# A nanobody against a bacterial DUF4258 domain-containing protein

The nanobody covered a mixed surface on its target, a bacterial DUF4258 domain-containing protein. A helix offered histidine, lysine and arginine side chains, neighbouring strands presented a largely hydrophobic face, and a loop contributed a phenylalanine.

Target sequence: MVVRFHPHAREKMAERGATEDEVSASVKQGERFPARFGRSGFRRNFPFDREWRGKHYKSKQVETYAVREGDEWLVITVITRYF

Starting nanobody sequence: QVQLVESGGGSVQAGGSLRLSCAASGNIYDIESMGWFRQAPGKEREGVAALDDISGTTYYADSVKGRFTVSLDNAKNTVYLQMNSLKPEDTALYYCAADLNYLRGGELKVEDFSYWGQGTQVTVSA

Modelled complex:
Amino acid sequence: MVVRFHPHAREKMAERGATEDEVSASVKQGERFPARFGRSGFRRNFPFDREWRGKHYKSKQVETYAVREGDEWLVITVITRYF
Amino acid sequence: QVQLVESGGGSVQAGGSLRLSCAASGNIYDIESMGWFRQAPGKEREGVAALDDISGTTYYADSVKGRFTVSLDNAKNTVYLQMNSLKPEDTALYYCAADLNYLRGGELKVEDFSYWGQGTQVTVSA
């Protein structure tokens, strides 16, 4: 399964602290759910145990929103949550 | 870049209904939130309703809650504002707005939206 990234998704990954490896792992091994606008959502939690913007968090959740294009996923955006 | 074009404005008697439309074009995959604002003569532009395009969560100004509904037709890349039980106080120029970030609490602020339409007039007579 090939995972590709829309330029918007790359910008939001940088802003929101999601790595390509985390996003790819969420698509390949995460909980899949239906999302709005014909997209699929993928959710996975990761150990984090470090700082994000001056605060320490034990975990990071990555939610990835993608569209299916043939045998590939095009990632449109990501949301991250730190806790 | 995103372009927004509003339509559906007009004149209606108090108690009536109107449905506004806002068609989005350009880099539409980049849009994460959309909303409606209004400006009456001599007043500041104020938030009316907004929608988080990722989660589907909606937000409304207290003055329109229960009367107005914001919704999105993904197939047409169009956001709507259904306005019911209209009052003369709803008379204003209505603007569609969009942003490249999803909504966070208190998201009816003008400064949170980067793209704007030119507006459509709504006039409600007593």

All structures and binding effects described here were predicted by computation, and none should be taken as an experimental result. Residues are numbered sequentially along each chain, without an antibody numbering scheme. Each step made one mutation in the reference, meaning the best design up to that point, and only a mutation that improved on it was carried forward.

## Around the target's Arg16 and Phe37

Step 1, p.Tyr102Arg, replaced a CDR3 tyrosine that lay against target Arg16 and Ile79. The modelled interface deteriorated. The arginine reached only Ile79, and binder Asn101 lost its hydrogen bond to Arg16. A positive side chain was probably a poor neighbour for the target's arginine.

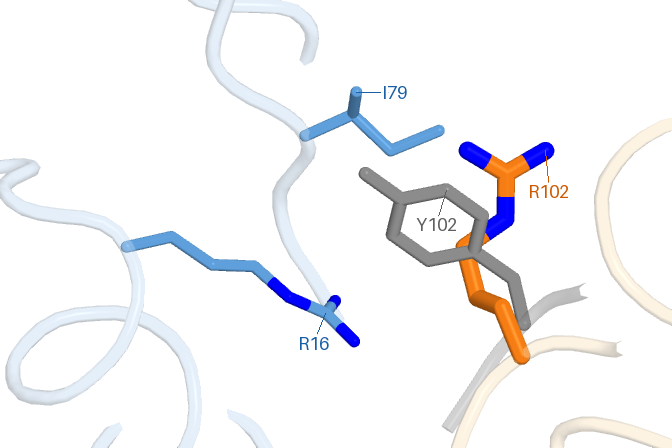
The site of p.Tyr102Arg with target Arg16 and Ile79, showing the old side chain in gray, the new one in orange and target residues in blue. The close-ups each come from a single predicted structure, whose polar contacts are dashed; a bond that most other predictions lack is treated as absent in the text.

In step 2, p.Asp53Tyr changed a CDR2 aspartate that touched target Phe37. The modelled interaction got stronger, and this design became the reference. Tyr53 met the same partner, and an aromatic ring plausibly suited that nonpolar surface better than a carboxylate did.

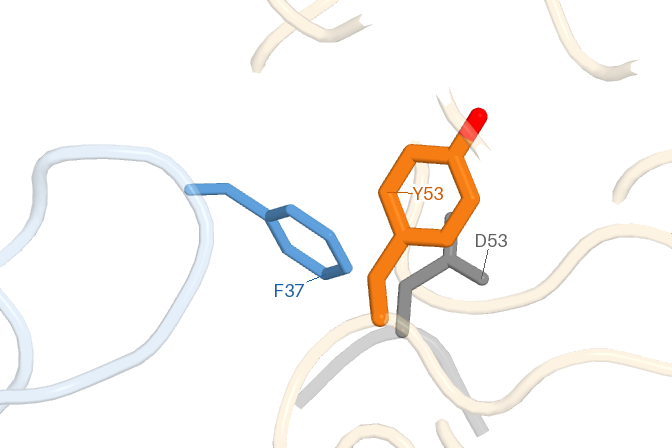
Binder p.Asp53Tyr beside target Phe37.

## CDR1 and the target helix

Step 3 introduced p.Asp30Tyr where the binder's aspartate rested on target His8. The modelled interface deteriorated sharply. No reliable placement of the nanobody emerged, so crowding by the larger ring remained only a possibility.

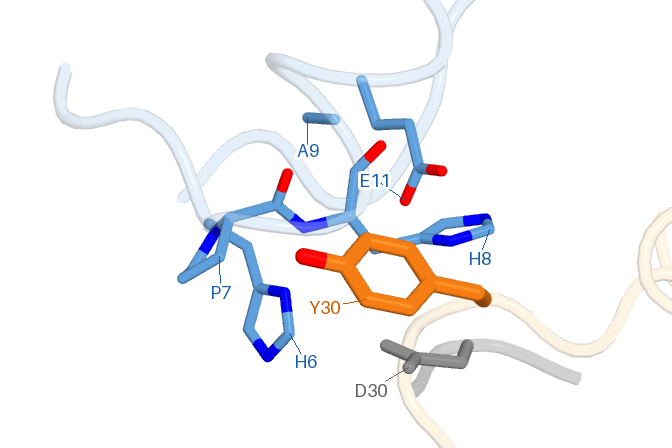
The p.Asp30Tyr variant laid onto the earlier design's pose, with target His6, Pro7, His8, Ala9 and Glu11.

Step 4, p.Asp30Glu, lengthened that same neighbour of target His8 while preserving its charge. The modelled interaction got weaker. Glutamate still touched His8, which suggested that charge alone was insufficient and side-chain length mattered too.

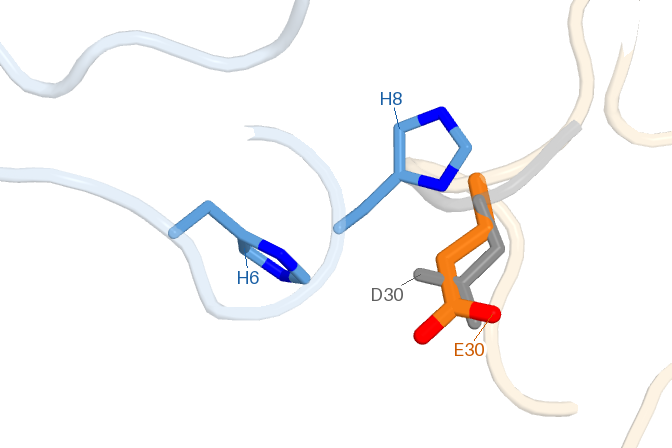
Binder p.Asp30Glu with target His6 and His8.

Binder Glu32 lay against target His8, hydrogen-bonded to it and to Thr77, and formed a salt bridge with Arg16. Step 5 reversed its charge with p.Glu32Arg. The modelled interaction became much weaker, and the binding geometry was uncertain. The mutation likely turned attraction to Arg16 into repulsion and disrupted the hydrogen bonds.

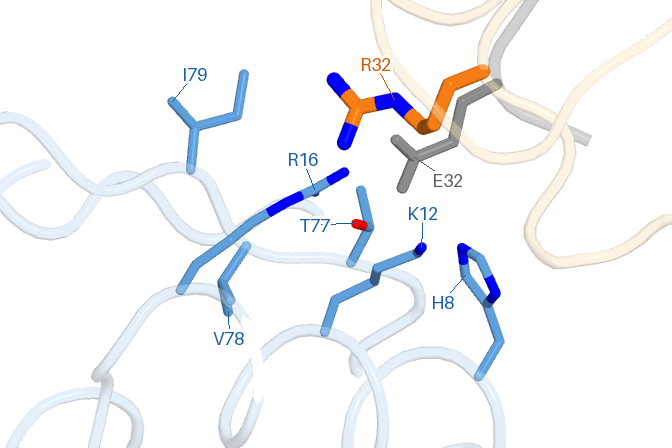
The p.Glu32Arg variant superimposed on the earlier design's pose, with target His8, Lys12, Arg16, Thr77, Val78 and Ile79.

## The strand face and the adjoining helix

Step 6, p.Tyr102Leu, exchanged the binder ring beside target Arg16 and Ile79 for an aliphatic group. The modelled interface deteriorated. Leucine kept both partners, while binder Tyr29 gained contact with target Val67 and binder Asn74 with target Arg36. As in step 1, however, binder Asn101 lost its hydrogen bond to Arg16, hinting that the tyrosine helped position that arginine.

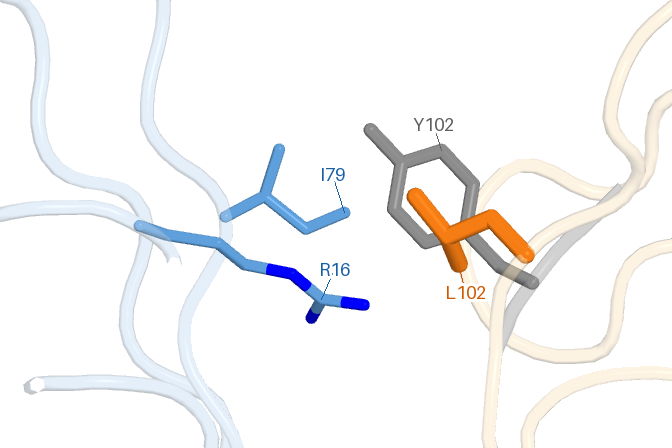
Binder p.Tyr102Leu with target Arg16 and Ile79.

In CDR1, Tyr29 sat against target His6 and Ile76, and step 7 changed it with p.Tyr29Asp. A large deterioration of the modelled interface followed. The complex could not be modelled with confidence, but a short, charged group would be expected to cover this partly nonpolar patch poorly.

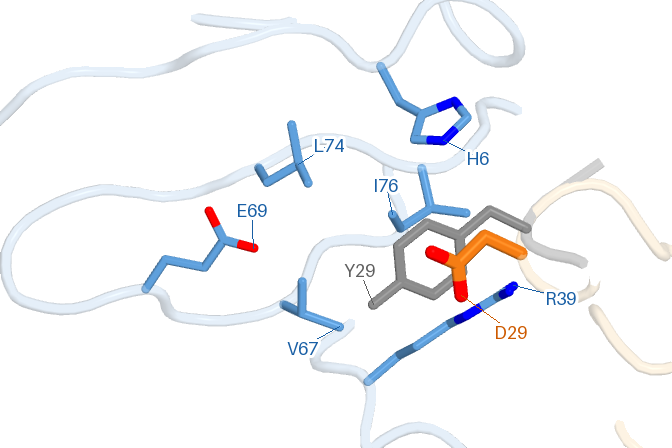
Binder p.Tyr29Asp among target His6, Arg39, Val67, Glu69, Leu74 and Ile76.

Step 8, p.Asn101Ser, shortened the CDR3 residue that hydrogen-bonded to target Lys12 and Arg16. The modelled interaction got far weaker, leaving no dependable structure to inspect. Serine may have lacked the reach to engage both basic side chains.

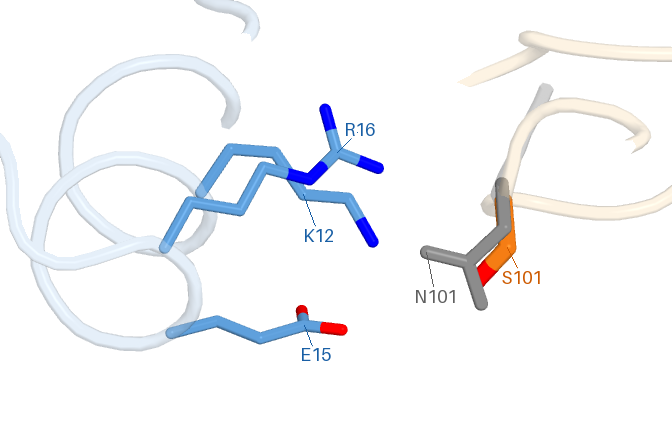
Binder p.Asn101Ser with target Lys12, Glu15 and Arg16.

The adjacent binder residue, Leu100, hydrogen-bonded through its backbone to target Lys12. With p.Leu100Trp in step 9, the modelled interface deteriorated markedly. The backbone bond survived, although binder Asp30 lost contact with target His8. The bulky indole may have been hard to accommodate near the helix.

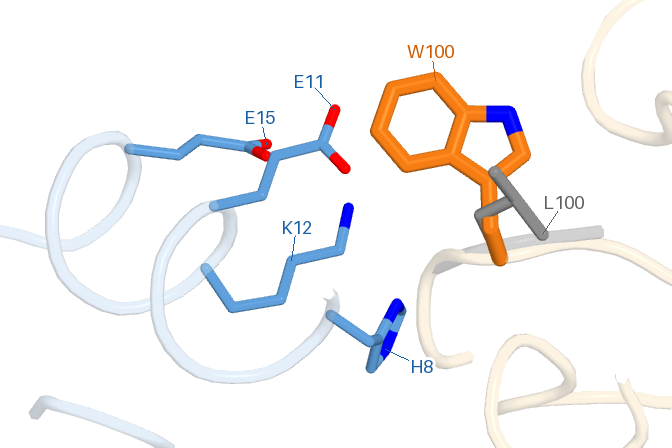
Binder p.Leu100Trp with target His8, Glu11, Lys12 and Glu15.

Step 10, p.Asn101Tyr, put a ring in place of the binder amide linking target Lys12 and Arg16. The modelled interaction weakened greatly, and the nanobody's position was unresolved. Since a smaller side chain had also fared badly, asparagine's particular size and bonding geometry seemed important.

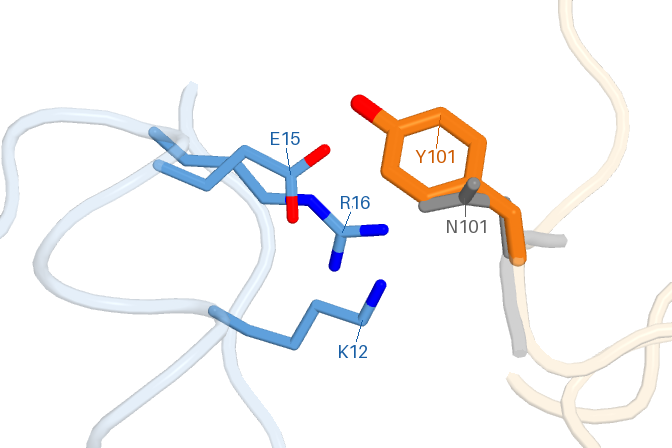
Binder p.Asn101Tyr with target Lys12, Glu15 and Arg16.

In step 11, p.Asp30Asn removed the charge from the binder residue touching target His8 while roughly preserving its shape. The modelled interface deteriorated severely. Asparagine still met His8, so the contacts did not explain the result, though the negative charge may have been useful near a helix bearing basic residues.

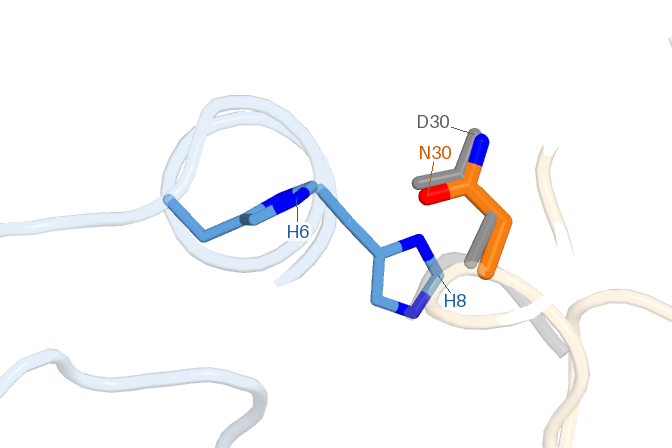
Binder p.Asp30Asn beside target His6 and His8.

Step 12, p.Tyr29Ser, swapped the binder ring on target His6 and Ile76 for a small polar side chain. The result was a much weaker modelled interaction, with no trustworthy binding arrangement. A hydroxyl without the ring apparently could not stand in for tyrosine.

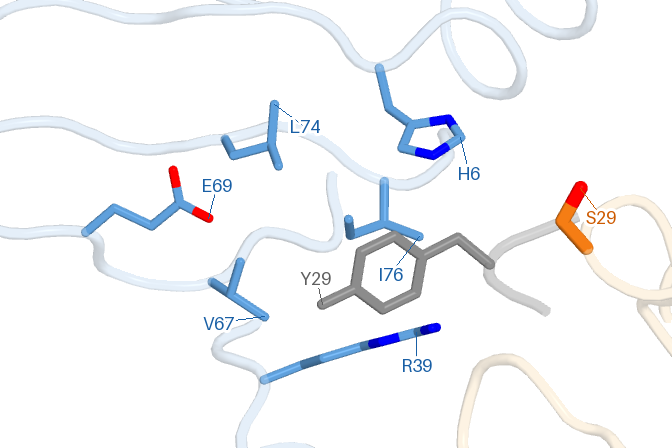
Binder p.Tyr29Ser among target His6, Arg39, Val67, Glu69, Leu74 and Ile76.

## CDR2 and the CDR3 backbone

Step 13 made p.Asp52Asn at a CDR2 position with no consistent target contact. The modelled interface deteriorated greatly, and the predicted complex was unreliable. Direct contacts offered no explanation; the aspartate might have supported the shape of the binder's own loops.

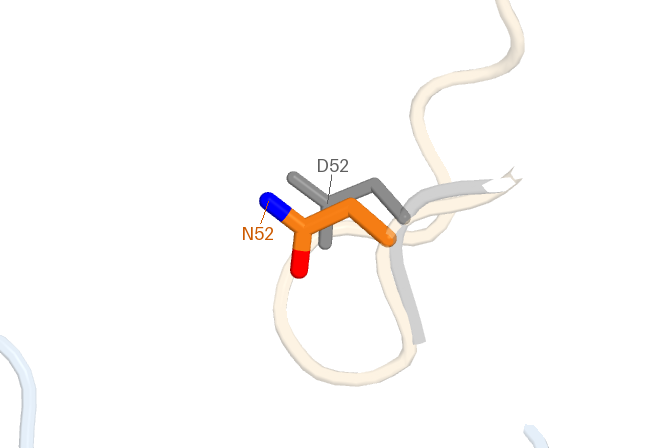
Binder p.Asp52Asn, with no target residue near enough to draw.

Step 14, p.Leu100Ala, trimmed the CDR3 residue whose backbone bonded to target Lys12. The modelled interface improved, and Ala100 joined Tyr53 in the reference. The backbone bond persisted, while binder Asp30 lost contact with target His8. Tryptophan had caused the same contact change with the opposite outcome, so side-chain size was the likelier explanation.

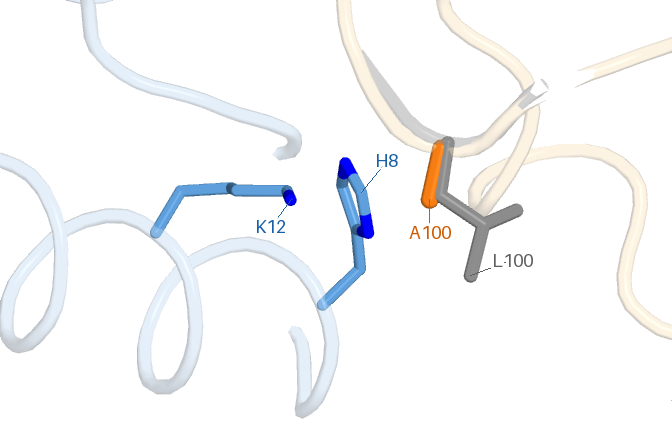
Binder p.Leu100Ala with target His8 and Lys12.

In step 15, p.Tyr53Ala removed the CDR2 ring lying against target Phe37. The modelled interaction got weaker. Alanine still touched Phe37 but presumably covered less of it, in keeping with tyrosine's earlier advantage over aspartate.

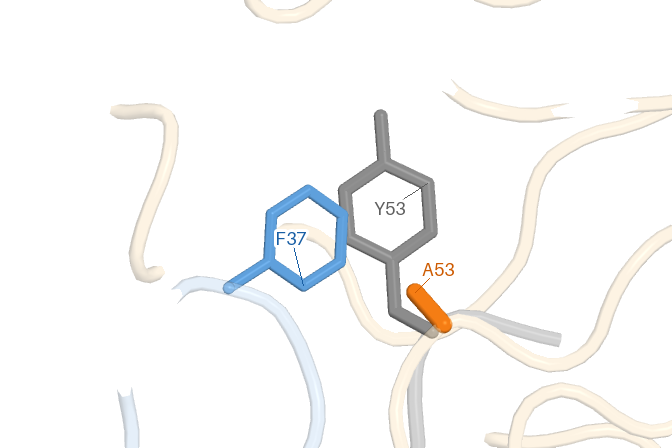
Binder p.Tyr53Ala beside target Phe37.

## CDR1 and CDR2 around the strands

In the reference, binder Tyr29 now contacted target Leu74 as well as His6 and Ile76. Step 16 applied p.Tyr29Asn, and the modelled interface deteriorated substantially. Asparagine retained His6 and Ile76 but missed Leu74, and binder Ala100 lost its backbone bond to target Lys12. Once more, a small polar residue seemed unable to fill the site.

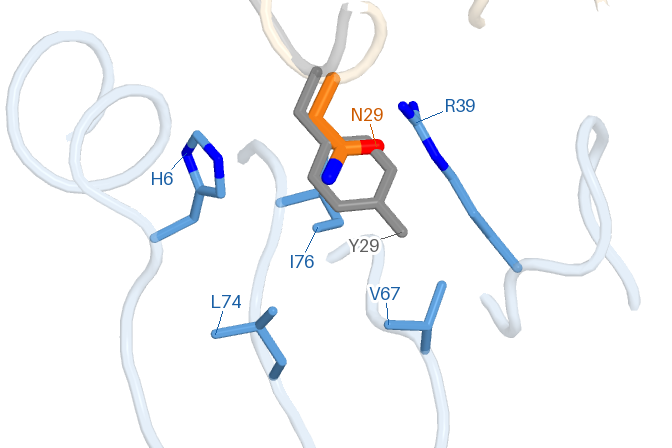
Binder p.Tyr29Asn among target His6, Arg39, Val67, Leu74 and Ile76.

Step 17, p.Asp52Pro, replaced a CDR2 aspartate that by then just grazed target Phe37. The modelled interaction became far weaker. Proline formed a backbone hydrogen bond to target Arg36, and binder Ser55 hydrogen-bonded to target Tyr65. Binder Tyr29 and Glu32 also gained packing against target Val67 and Thr77, respectively. However, binder Ile54 left target Ile79, and binder Asn101 lost its bond to target Arg16. Together with step 13, this rearrangement suggested a structural role for Asp52 that new contacts could not make up for.

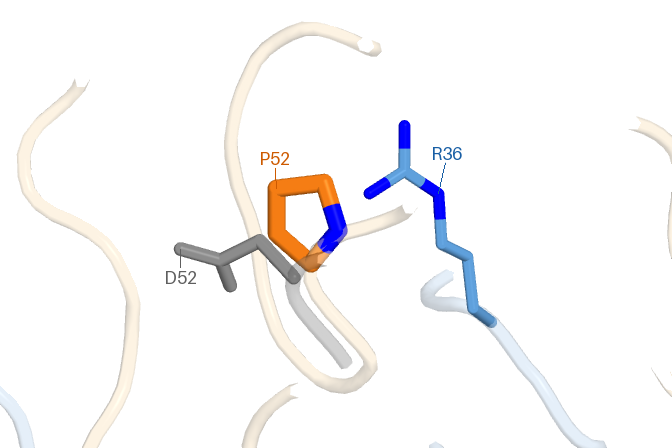
Binder p.Asp52Pro with target Arg36.

Step 18, p.Ile28Leu, altered the branching of a CDR1 side chain that had no lasting contact with the target. The modelled interface improved, and the mutation entered the reference. Leu28 had no steady target partner either, but binder Asp30 gained a backbone hydrogen bond to target His8, while binder Ala100 lost its bond to target Lys12. The benefit was probably indirect, perhaps through a shift in CDR1.

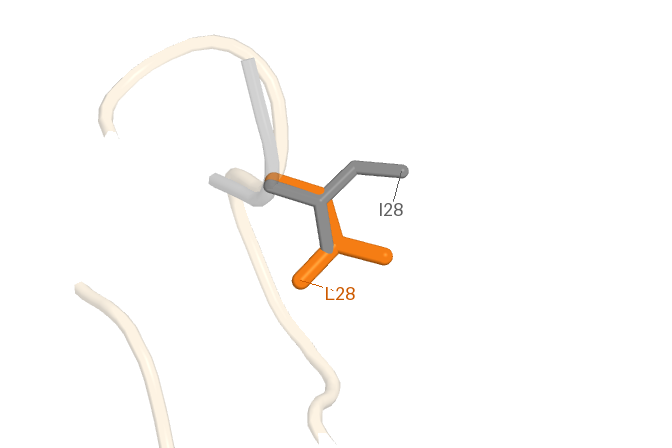
Binder p.Ile28Leu, with no target residue close enough to show.

In step 19, p.Tyr29Phe took the hydroxyl off the binder ring resting on target His6 and Ile76. The modelled interaction weakened sharply. Phenylalanine kept both partners, yet binder Asp30 lost its backbone bond to target His8, and binder Leu51 lost contact with target Phe37. The hydroxyl may have helped seat the nanobody, although no hydrogen bond from it to the target was identified.

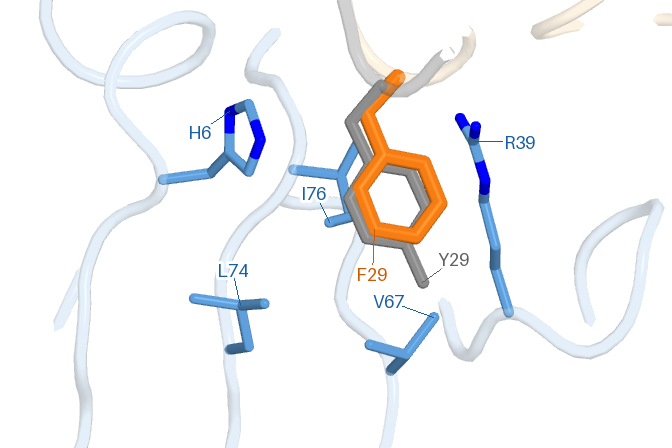
Binder p.Tyr29Phe among target His6, Arg39, Val67, Leu74 and Ile76.

## The interface as a whole

The best design was the reference from step 18, p.Ile28Leu+p.Asp53Tyr+p.Leu100Ala. Its modelled interface was greatly improved over the start and was predicted with confidence.

Final nanobody sequence: QVQLVESGGGSVQAGGSLRLSCAASGNLYDIESMGWFRQAPGKEREGVAALDYISGTTYYADSVKGRFTVSLDNAKNTVYLQMNSLKPEDTALYYCAADANYLRGGELKVEDFSYWGQGTQVTVSA

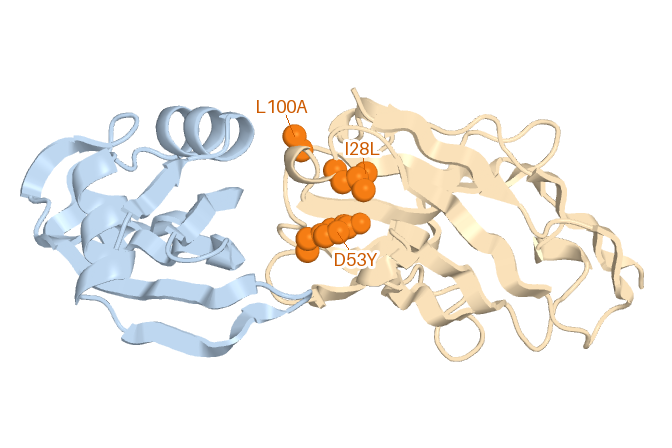
The whole final complex, with the target in pale blue, the binder in pale orange and side chains that differ from the start as orange spheres.

Along the target helix, the predictions favored closely matched polar residues on the binder: Asp30 at target His8, Glu32 linking target His8 and Arg16 with the strand residue Thr77, and Asn101 at target Lys12 and Arg16. Around these they favored binder tyrosines, with Tyr29 on target His6 and Ile76, Tyr53 on target Phe37, and Tyr102 on target Arg16 and Ile79. In supporting positions, they preferred leucine at binder position 28, aspartate at 52 and a small side chain at 100.

Other parts of the modelled interface went untested. Binder Leu51 and the framework residues Leu72 and Asn74 also met target Phe37, binder Ile54 lay on target Tyr65 and Ile79, and binder Arg104 sat near the like charge of target Arg16.

The predictions argued against adding positive charge near target Arg16, placing bulky rings at binder positions 30, 100 or 101, and replacing the interface tyrosines. Even conservative substitutions at binder positions 29, 30 and 52 weakened the modelled interaction, so keeping the same contacts or similar chemistry was no guarantee of an equally good design.